# A nanobody interface on ribosomal protein S9

## The two chains and the site

The target is ribosomal protein S9 from a flatworm (Platyhelminthes), a component of the small ribosomal subunit. The binder is a nanobody of 118 residues. Both chains are numbered sequentially as shown, so binder positions do not follow an antibody numbering scheme.

Target sequence: MDPDLNQKFVDTFGQKKHAFAEARVFHPGTGKFTVNEKRLLEFFPELGNREQLMFPLQLTGMLGAVDVTAKIADTETGSSSKANALRLAIARALACFLPGDLGANRLRAAGLLTQDDRFSERKKPGQKKARKKPIW

Starting nanobody: QVQLVESGGGLVQPGGSLRLSCAASGFTFSSYLMNWYRQVPGQGLEWVTSINKGGLPYYADSVKGRFTVSRDNPKSTVSLQMNSLKPEDTGVYYCMAWNENNPRDKHWGQGTQVTVSS

Structure prediction before any mutation:
């Protein structure tokens, strides 16, 4: 018997730029959601950030079916990066609970399982937006 | 077999420094997120720091600016330089390896004791 299959929760991690998030996701759960011992609304007062966090839960039909306990490292990054780091951690946990087409494959197809370090390099940063990199 | 062995713990006065090391074997070290946790007396495990496979470090608020994590992929080691130690840093420090592609794939070391006492 695999003791991990009997666990009520899974621990995952996610990153965006310098933001780092740890999530413990419980299934089954009742929709509880805390971040750094604060309620979700208190930690993320902006609706856009909360919508990003809910998207993997909505996509997999797990909204209200899990509990999330998260810890976000205090870094000098914006709240959007912190929300994206946590979203990645949550998506990784949901993929673990829901392998296959209705869970993990949907999350992957939506880009929710990819750490987006190359996104900053492929957005028009200073070198892509304004110039070819001439030798100085 | 997978093995993580921590070393470098000890007794130090407040304001002092220690360097912990974690030697890994039995898995593809360069593919894992490497983590330090600590067990504080009377509390559960507390996350301290992580370093991803690309070498980018992350720190808990309580240690940021005082601790520095690094990894040496050819030697399969992760290190934790702990400066300006406080009594609150006392605990057993554990190394943990985590595979992002299989979240249940976690490996723990045996721990090394750090005691910060005047």
């Amino acid at each position: 018997m695999d003791p991990d299959l009997n666990q009520k929760f899974v621990d995952t991690f996610g990153q965006k730029k310098h933001a780092f998030a740890e999530a413990r996701v419980f299934h089954p759960g009742t929709g509880k959601f805390t971040v750094n011992e604060k309620r979700l609304l208190e930690f993320f007062p902006e609706l856009g950030n909360r919508e990003q966090l809910m998207f993997p839960l909505q996509l997999t039909g797990m909204l209200g079916a899990v509990d999330v306990t998260a810890k976000i490292a205090d870094t000098e990054t914006g709240s959007s990066s912190k929300a994206n780091a946590l979203r990645l951690a949550i998506a990784r946990a949901l993929a673990c609970f829901l392998p296959g087409d209705l869970g993990a494959n949907r999350l992957r197809a939506a880009g929710l399982l990819t750490q987006d370090d190359r996104f900053s390099e492929r957005k028009k940063p200073g070198q892509k937006k304004a110039r070819k990199k001439p030798i100085w | 077999q997978v093995q993580l062995v921590e070393s470098g713990g000890g007794l130090v006065q407040p304001g002092g420094s220690l360097r912990l090391s974690c030697a890994a074997s039995g898995f593809t070290f360069s593919s894992y997120l490497m983590n330090w946790y600590r067990q504080v007396p009377g509390q559960g495990l507390e996350w301290v720091t992580s370093i991803n496979k690309g070498g980018l470090p992350y720190y808990a608020d309580s240690v940021k600016g005082r601790f520095t994590v690094s990894r040496d992929n050819p030697k399969s080691t992760v290190s934790l330089q702990m400066n300006s130690l406080k009594p609150e840093d006392t605990g057993v420090y554990y190394c943990m390896a985590w595979n992002e592609n299989n979240p249940r794939d976690k490996h723990w070391g045996q721990g090394t004791q750090v005691t910060v006492s005047s």

All the structures and binding outcomes described here are computed predictions, not measurements. Whether any of the designs binds in reality is unknown.

The modelled site combines a strand surface with part of a helix. On the target's strands, F13 and F20 form a greasy, aromatic patch, with D11, T12 and Q15 close by. The loop residues H18 and D74 lie at its margin, and the helix contributes R92 and C96. In the starting design, binder L33 (CDR1) rests against F13 and F20, while W47 (framework) and S50 (CDR2) touch F20. Binder Y58 (CDR2) spans Q15, H18, A19 and F20. From CDR3, M96 and W98 cover F13, E100 forms a salt bridge with R92, P103 meets T12, R104 lies against C96, and K106 pairs with D11. One feature looks unfavourable: binder D61 sits close to target D74, and both are negatively charged.

Each design below is compared with the running best, which at the outset is the starting nanobody.

## CDR1, CDR2 and the CDR3 loop

The first design carries L33I/E100D. It ranks far worse, and the running best is unchanged. L33 contacts target F13 and F20, and E100 is salt-bridged to R92; with both edits in place, the model no longer settles on a trustworthy placement. Both replacements are conservative in character, but aspartate is shorter than glutamate and may reach R92 less well. The pair cannot show which edit matters more.

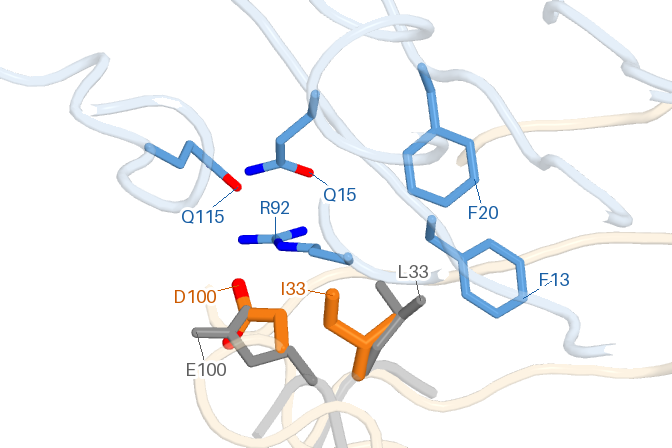
Close-up of L33I and E100D, with the old side chains in gray, the new ones in orange and target residues including F13, F20 and R92 in blue. Throughout, dashed lines are the polar contacts of just the one model drawn; a bond that most other predictions lack is treated as absent in the text.

The second design combines Y58G/R104H. Its modelled interface deteriorates sharply, so neither edit is kept. Y58 had covered Q15, H18, A19 and F20 on the target, and R104 had lain against C96; neither contact can be read reliably in the variant. Glycine has no side chain with which to replace the tyrosine ring, a plausible source of loss, although the histidine may contribute too.

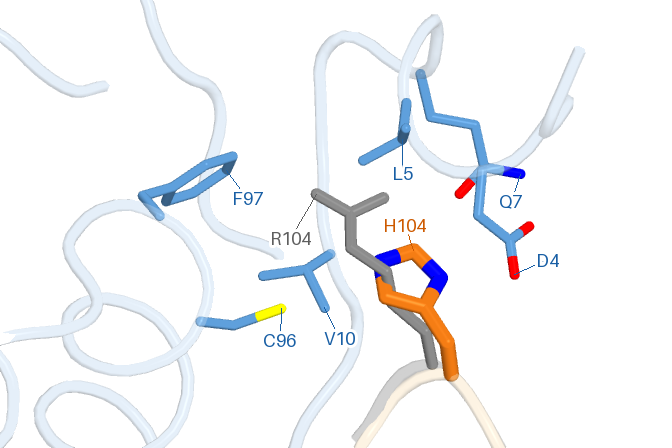
Close-up of R104H, laid onto the earlier design's pose, with target residues including V10, C96 and F97.

R104H is then made alone. Predicted affinity again falls a long way, and R104 stays. This single edit is therefore enough to lose the confident placement against target C96, whatever Y58G adds. Histidine is shorter than arginine and mostly uncharged at neutral pH, which probably makes it a poor substitute here.

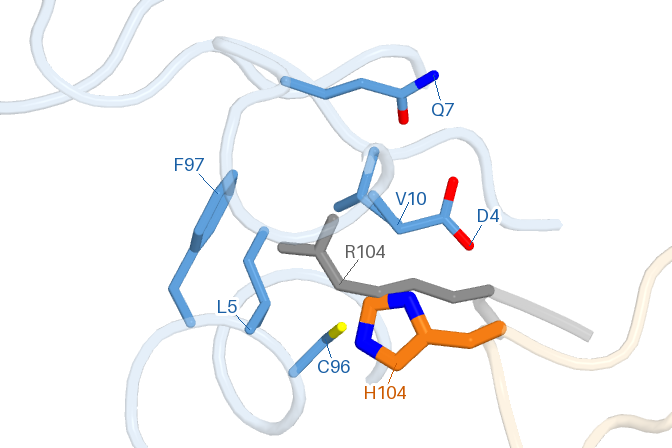
Close-up of R104H alone, laid onto the earlier design's pose, with target residues including V10, C96 and F97.

At the neighbouring CDR3 position, the next design has P103Y. It is expected to be a much weaker binder, and the proline is retained. P103 touches target T12 in the running best, whereas no dependable contact can be assigned to Y103. The likely difficulty is size: tyrosine is far bulkier than proline and may be hard to fit in this pose.

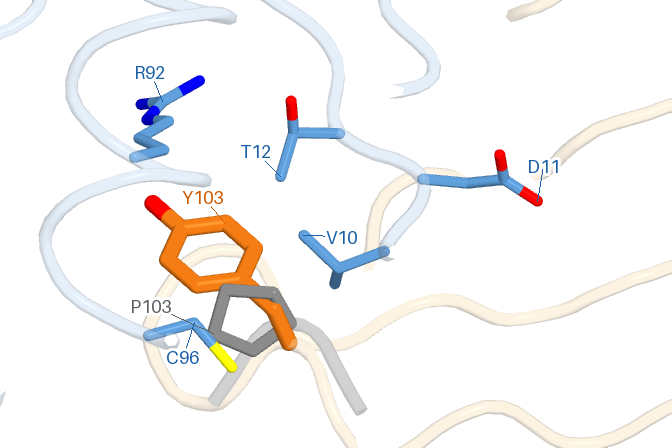
Close-up of P103Y, laid onto the earlier design's pose, with target residues including T12, R92 and C96.

## CDR2 beside F20, and the acidic CDR3 residue

S50W replaces a small polar side chain with a large aromatic one. The design ranks far worse and is set aside. S50 sits directly against target F20, and with tryptophan there the model gives no reliable arrangement. An aromatic partner for F20 sounds attractive, but the space beside it is probably too tight for so large a group.

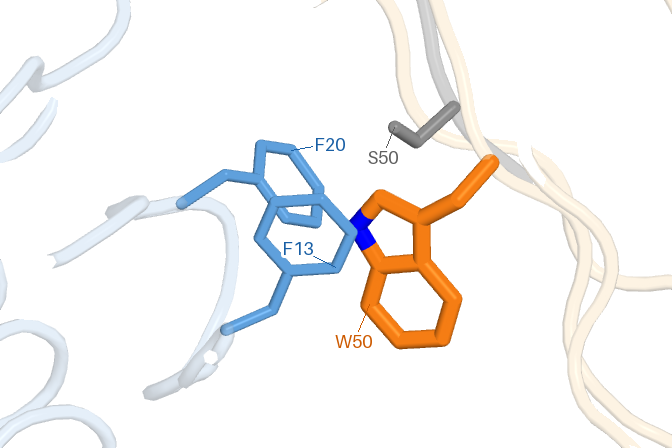
Close-up of S50W with target F13 and F20.

Two positions along CDR2, the edit is N52S. The modelled interface deteriorates markedly, and N52 remains. In the running best this asparagine makes only a slight contact with target Q115, and the variant's own placement is uncertain. So small a contact does not explain so large a fall.

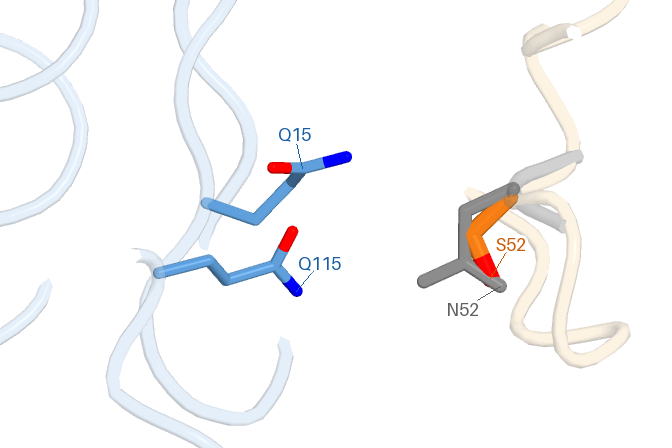
Close-up of N52S, laid onto the earlier design's pose, with target Q15 and Q115.

L56G/E100L comes next. Predicted affinity drops steeply, and both original residues are kept. L56 only grazes target K17 and H18, while E100 holds R92 through a salt bridge; the variant offers no firm pose in which to trace either. Leucine has no charge to offer R92, which may account for part of the loss, but the two edits are not separated.

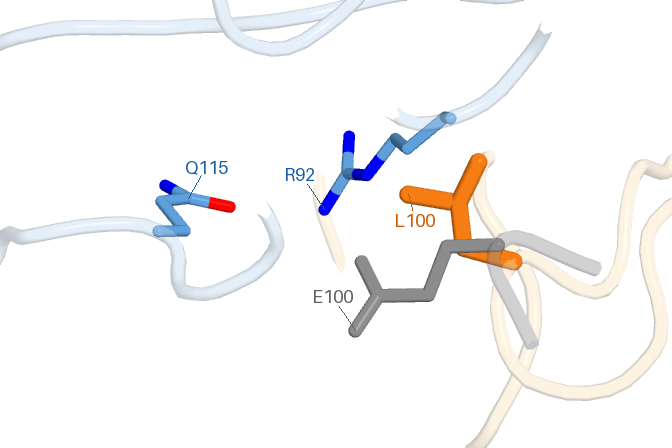
Close-up of E100L, laid onto the earlier design's pose, with target R92 and Q115.

## L33, W98 and R104

L33E puts an acidic side chain into CDR1. This design is expected to be a far weaker binder, and L33 is retained. Leucine had rested on target F13 and F20; with glutamate, the docking becomes uncertain. A negative charge is poorly suited to a pair of phenylalanines, and that mismatch is the probable cause.

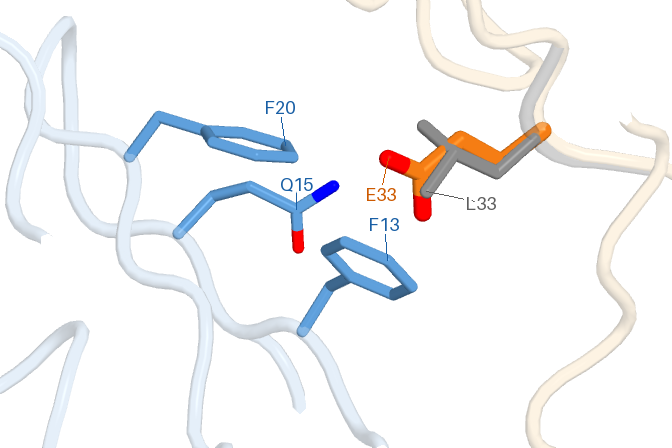
Close-up of L33E, laid onto the earlier design's pose, with target F13, Q15 and F20.

In CDR3, W98L is tried alone. It ranks much worse than the running best, which keeps its tryptophan. W98 covers target T12 and F13, and the leucine variant shows no dependable replacement for that contact. Leucine is greasy but lacks an aromatic ring, so the loss suggests that F13 favours an aromatic partner.

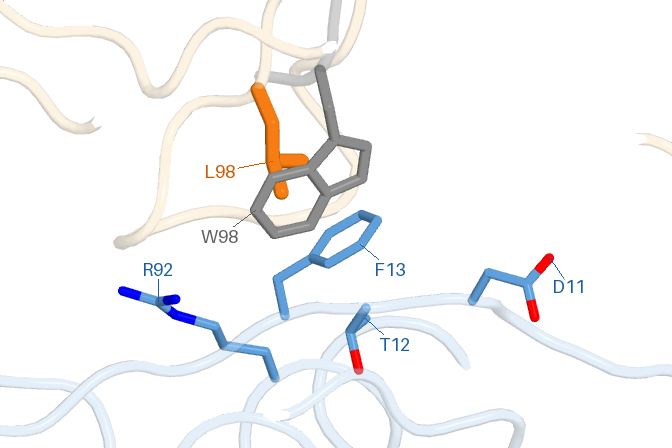
Close-up of W98L with target residues including T12, F13 and R92.

R104T returns to the position facing the helix. The design ranks worse, though not by the wide margin seen with R104H, and arginine stays. The pose shifts, and T104 has no steady contact with the target in place of the one R104 made with C96. Binder W98 gains contact with target R92, which evidently does not compensate. Threonine, like histidine, gives up arginine's length and full charge, a probable cost.

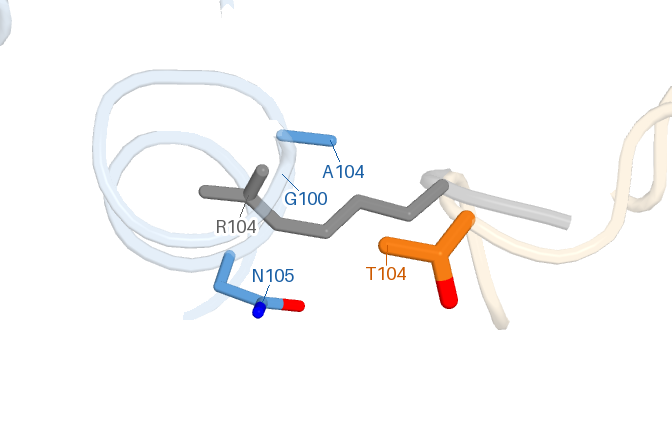
Close-up of R104T, with the old binder laid onto the new pose and target G100, A104 and N105 drawn.

## CDR2 from residue 50 to 59

Y58A removes most of the tyrosine side chain without a second edit. Its modelled interface is far poorer, and Y58 is kept. The ring had spanned target Q15, H18, A19 and F20, and no confident arrangement survives its removal. Alanine is probably too small to cover that area, which fits the earlier result with glycine.

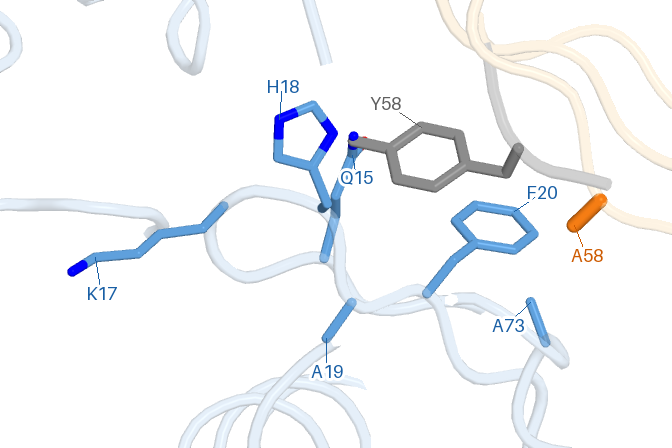
Close-up of Y58A with target residues including Q15, H18, A19 and F20.

The next design pairs S50N/N52D. Predicted affinity falls heavily, and neither edit is adopted. S50 had met target F20, and N52 had lightly touched Q115; both contacts are unresolved in the variant. Asparagine is larger than serine, so crowding at F20 may again be involved, but the added charge at position 52 could matter as well.

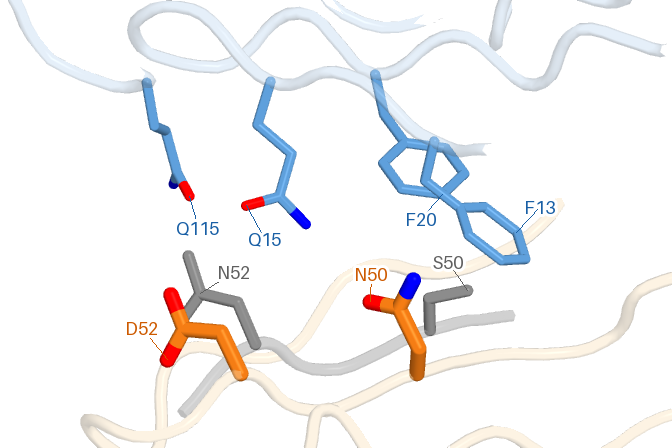
Close-up of S50N and N52D with target F13, Q15, F20 and Q115.

N52K/E100Y changes the same asparagine together with the CDR3 glutamate. This design too ranks far worse, leaving the running best as it was. The slight contact between N52 and target Q115 and the salt bridge between E100 and R92 both lose their confident footing. Tyrosine cannot supply the negative charge that pairs with R92, a likely cost, although lysine at position 52 may share the blame.

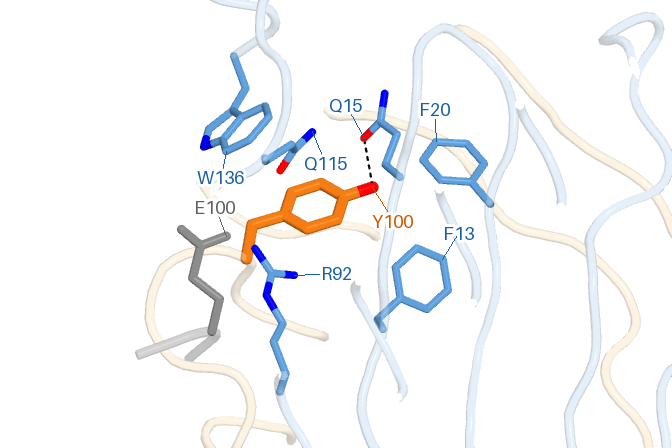
Close-up of E100Y with target residues including R92, Q115 and W136.

Y59P follows, at the end of CDR2. Predicted affinity rises, and P59 is carried forward in a new running best. Before and after, residue 59 barely meets target A73, so its own contact does not explain the gain. The binder's pose shifts instead: N35 and Y37 now lie against target F13, and the backbone of L45 hydrogen-bonds to R24. Proline's rigidity may favour this arrangement, but that is only an inference.

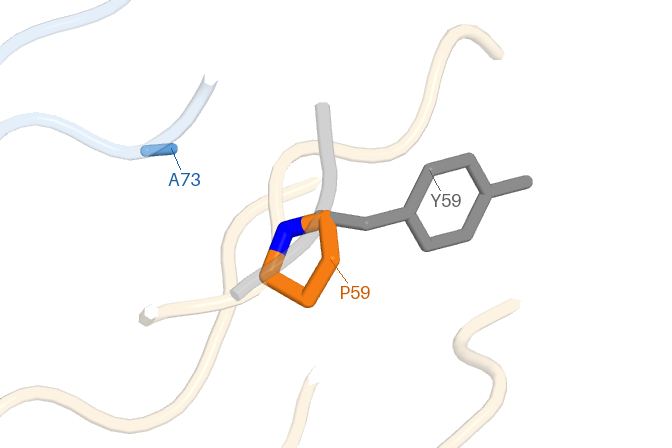
Close-up of Y59P with target A73.

On that background, the next design has Y58F. It is expected to be a stronger binder and becomes the running best, now holding Y58F and Y59P. In the shifted pose, Y58 had packed against target Q15, F20 and A73 and formed a hydrogen bond with Q15. F58 keeps all the packing and gives up only the hydrogen bond. The aromatic ring therefore seems to matter more here than the hydroxyl.

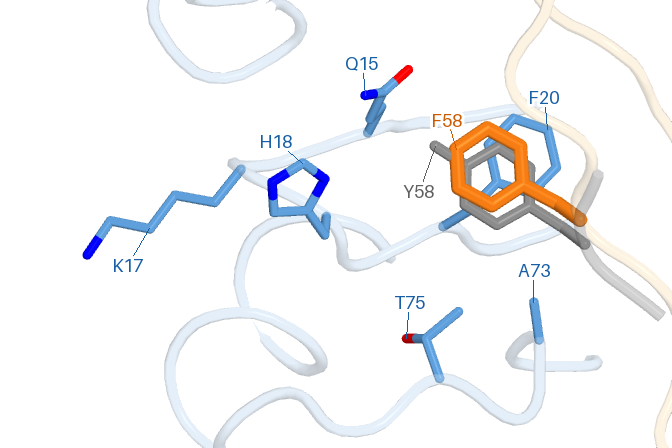
Close-up of Y58F with target residues including Q15, F20 and A73.

## N35 and the ends of the CDR3 loop

N35Q lengthens a CDR1 side chain while keeping its amide. The design ranks worse, and N35 stays. Q35 still touches target F13, but the pose moves. F58 gains H18 and A19, and E100 adds packing to R92, yet binder Y37 loses its contacts with D11 and F13 and its hydrogen bond to E22. The extra length may be what disturbs the fit around Y37.

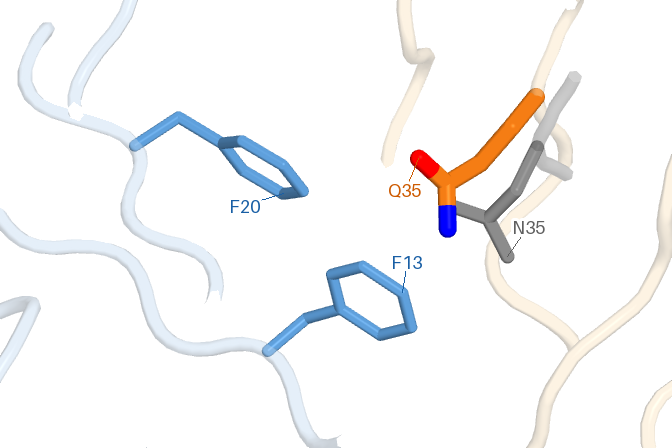
Close-up of N35Q with target F13 and F20.

The next design joins W98F/P103F. It ranks better, and both edits are carried forward. F98 keeps target T12 and F13 but gives up the contact with R92 that W98 had in this pose. F103 retains P103's contact with R92 and adds A95 and L113, while W47 loses F13. The larger greasy surface at position 103 plausibly helps, but the two edits were not tested apart. Nor is it clear why phenylalanine is accepted where P103Y was not: the pose and the residue at position 98 had both changed.

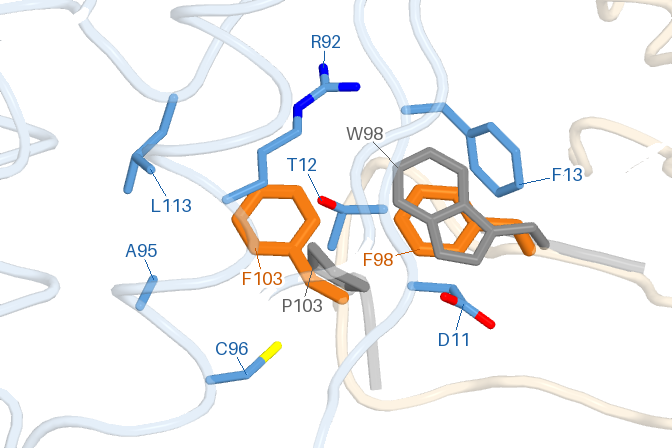
Close-up of W98F and P103F with target residues including F13, R92, A95 and L113.

## The complete complex

That design is the overall best. It carries Y58F, Y59P, W98F and P103F, and is predicted to bind far better than the starting nanobody, with a confidently modelled interface.

Final nanobody: QVQLVESGGGLVQPGGSLRLSCAASGFTFSSYLMNWYRQVPGQGLEWVTSINKGGLPFPADSVKGRFTVSRDNPKSTVSLQMNSLKPEDTGVYYCMAFNENNFRDKHWGQGTQVTVSS

In this model, N52 hydrogen-bonds to target Q15, and D61 now hydrogen-bonds to N36. The side chain of R104 hydrogen-bonds to the backbone of C96, and that of K106 to the backbone of D11.

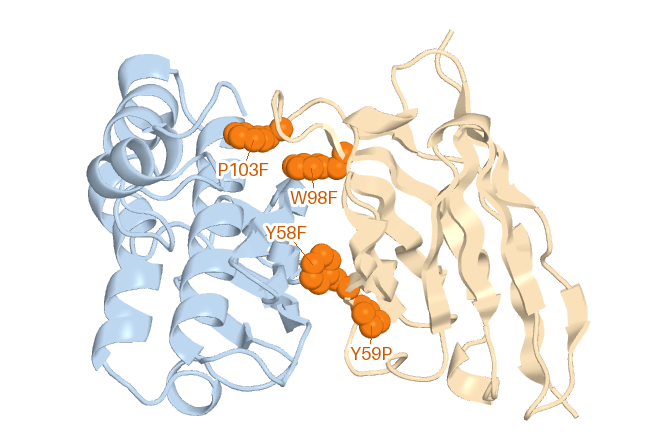
The whole final complex, with the target in pale blue, the binder in pale orange and the side chains that differ from the start as orange spheres.

## What this target wants from a binder

The predictions favour a greasy, partly aromatic binder surface over target F13 and F20, framed by a few well-placed polar and charged groups. Position 33 should stay uncharged and greasy: leucine serves, glutamate fails, and isoleucine was seen only beside E100D. Position 50 should stay small, since tryptophan fails alone and asparagine fails alongside N52D. Position 58 needs an aromatic ring, with phenylalanine preferred to tyrosine and alanine inadequate. Position 98 also favours an aromatic side chain; leucine fails, and phenylalanine works in combination with P103F.

Around the helix, a glutamate at position 100 suits R92, although each replacement there came with a second edit. Arginine at position 104 is better supported, because histidine and threonine each lose ground alone. Phenylalanine at position 103 reaches R92, A95 and L113, but its benefit is established only together with W98F and in the shifted pose.

Some preferences are clearer than their causes. Asparagine is favoured at position 35 over glutamine, and at position 52 over serine, while proline at position 59 helps without a better contact of its own. For this target, the predictions advise against negative charge facing the phenylalanines, bulk at position 50 beside F20, and the loss of the aromatic ring at position 58 or the arginine at position 104.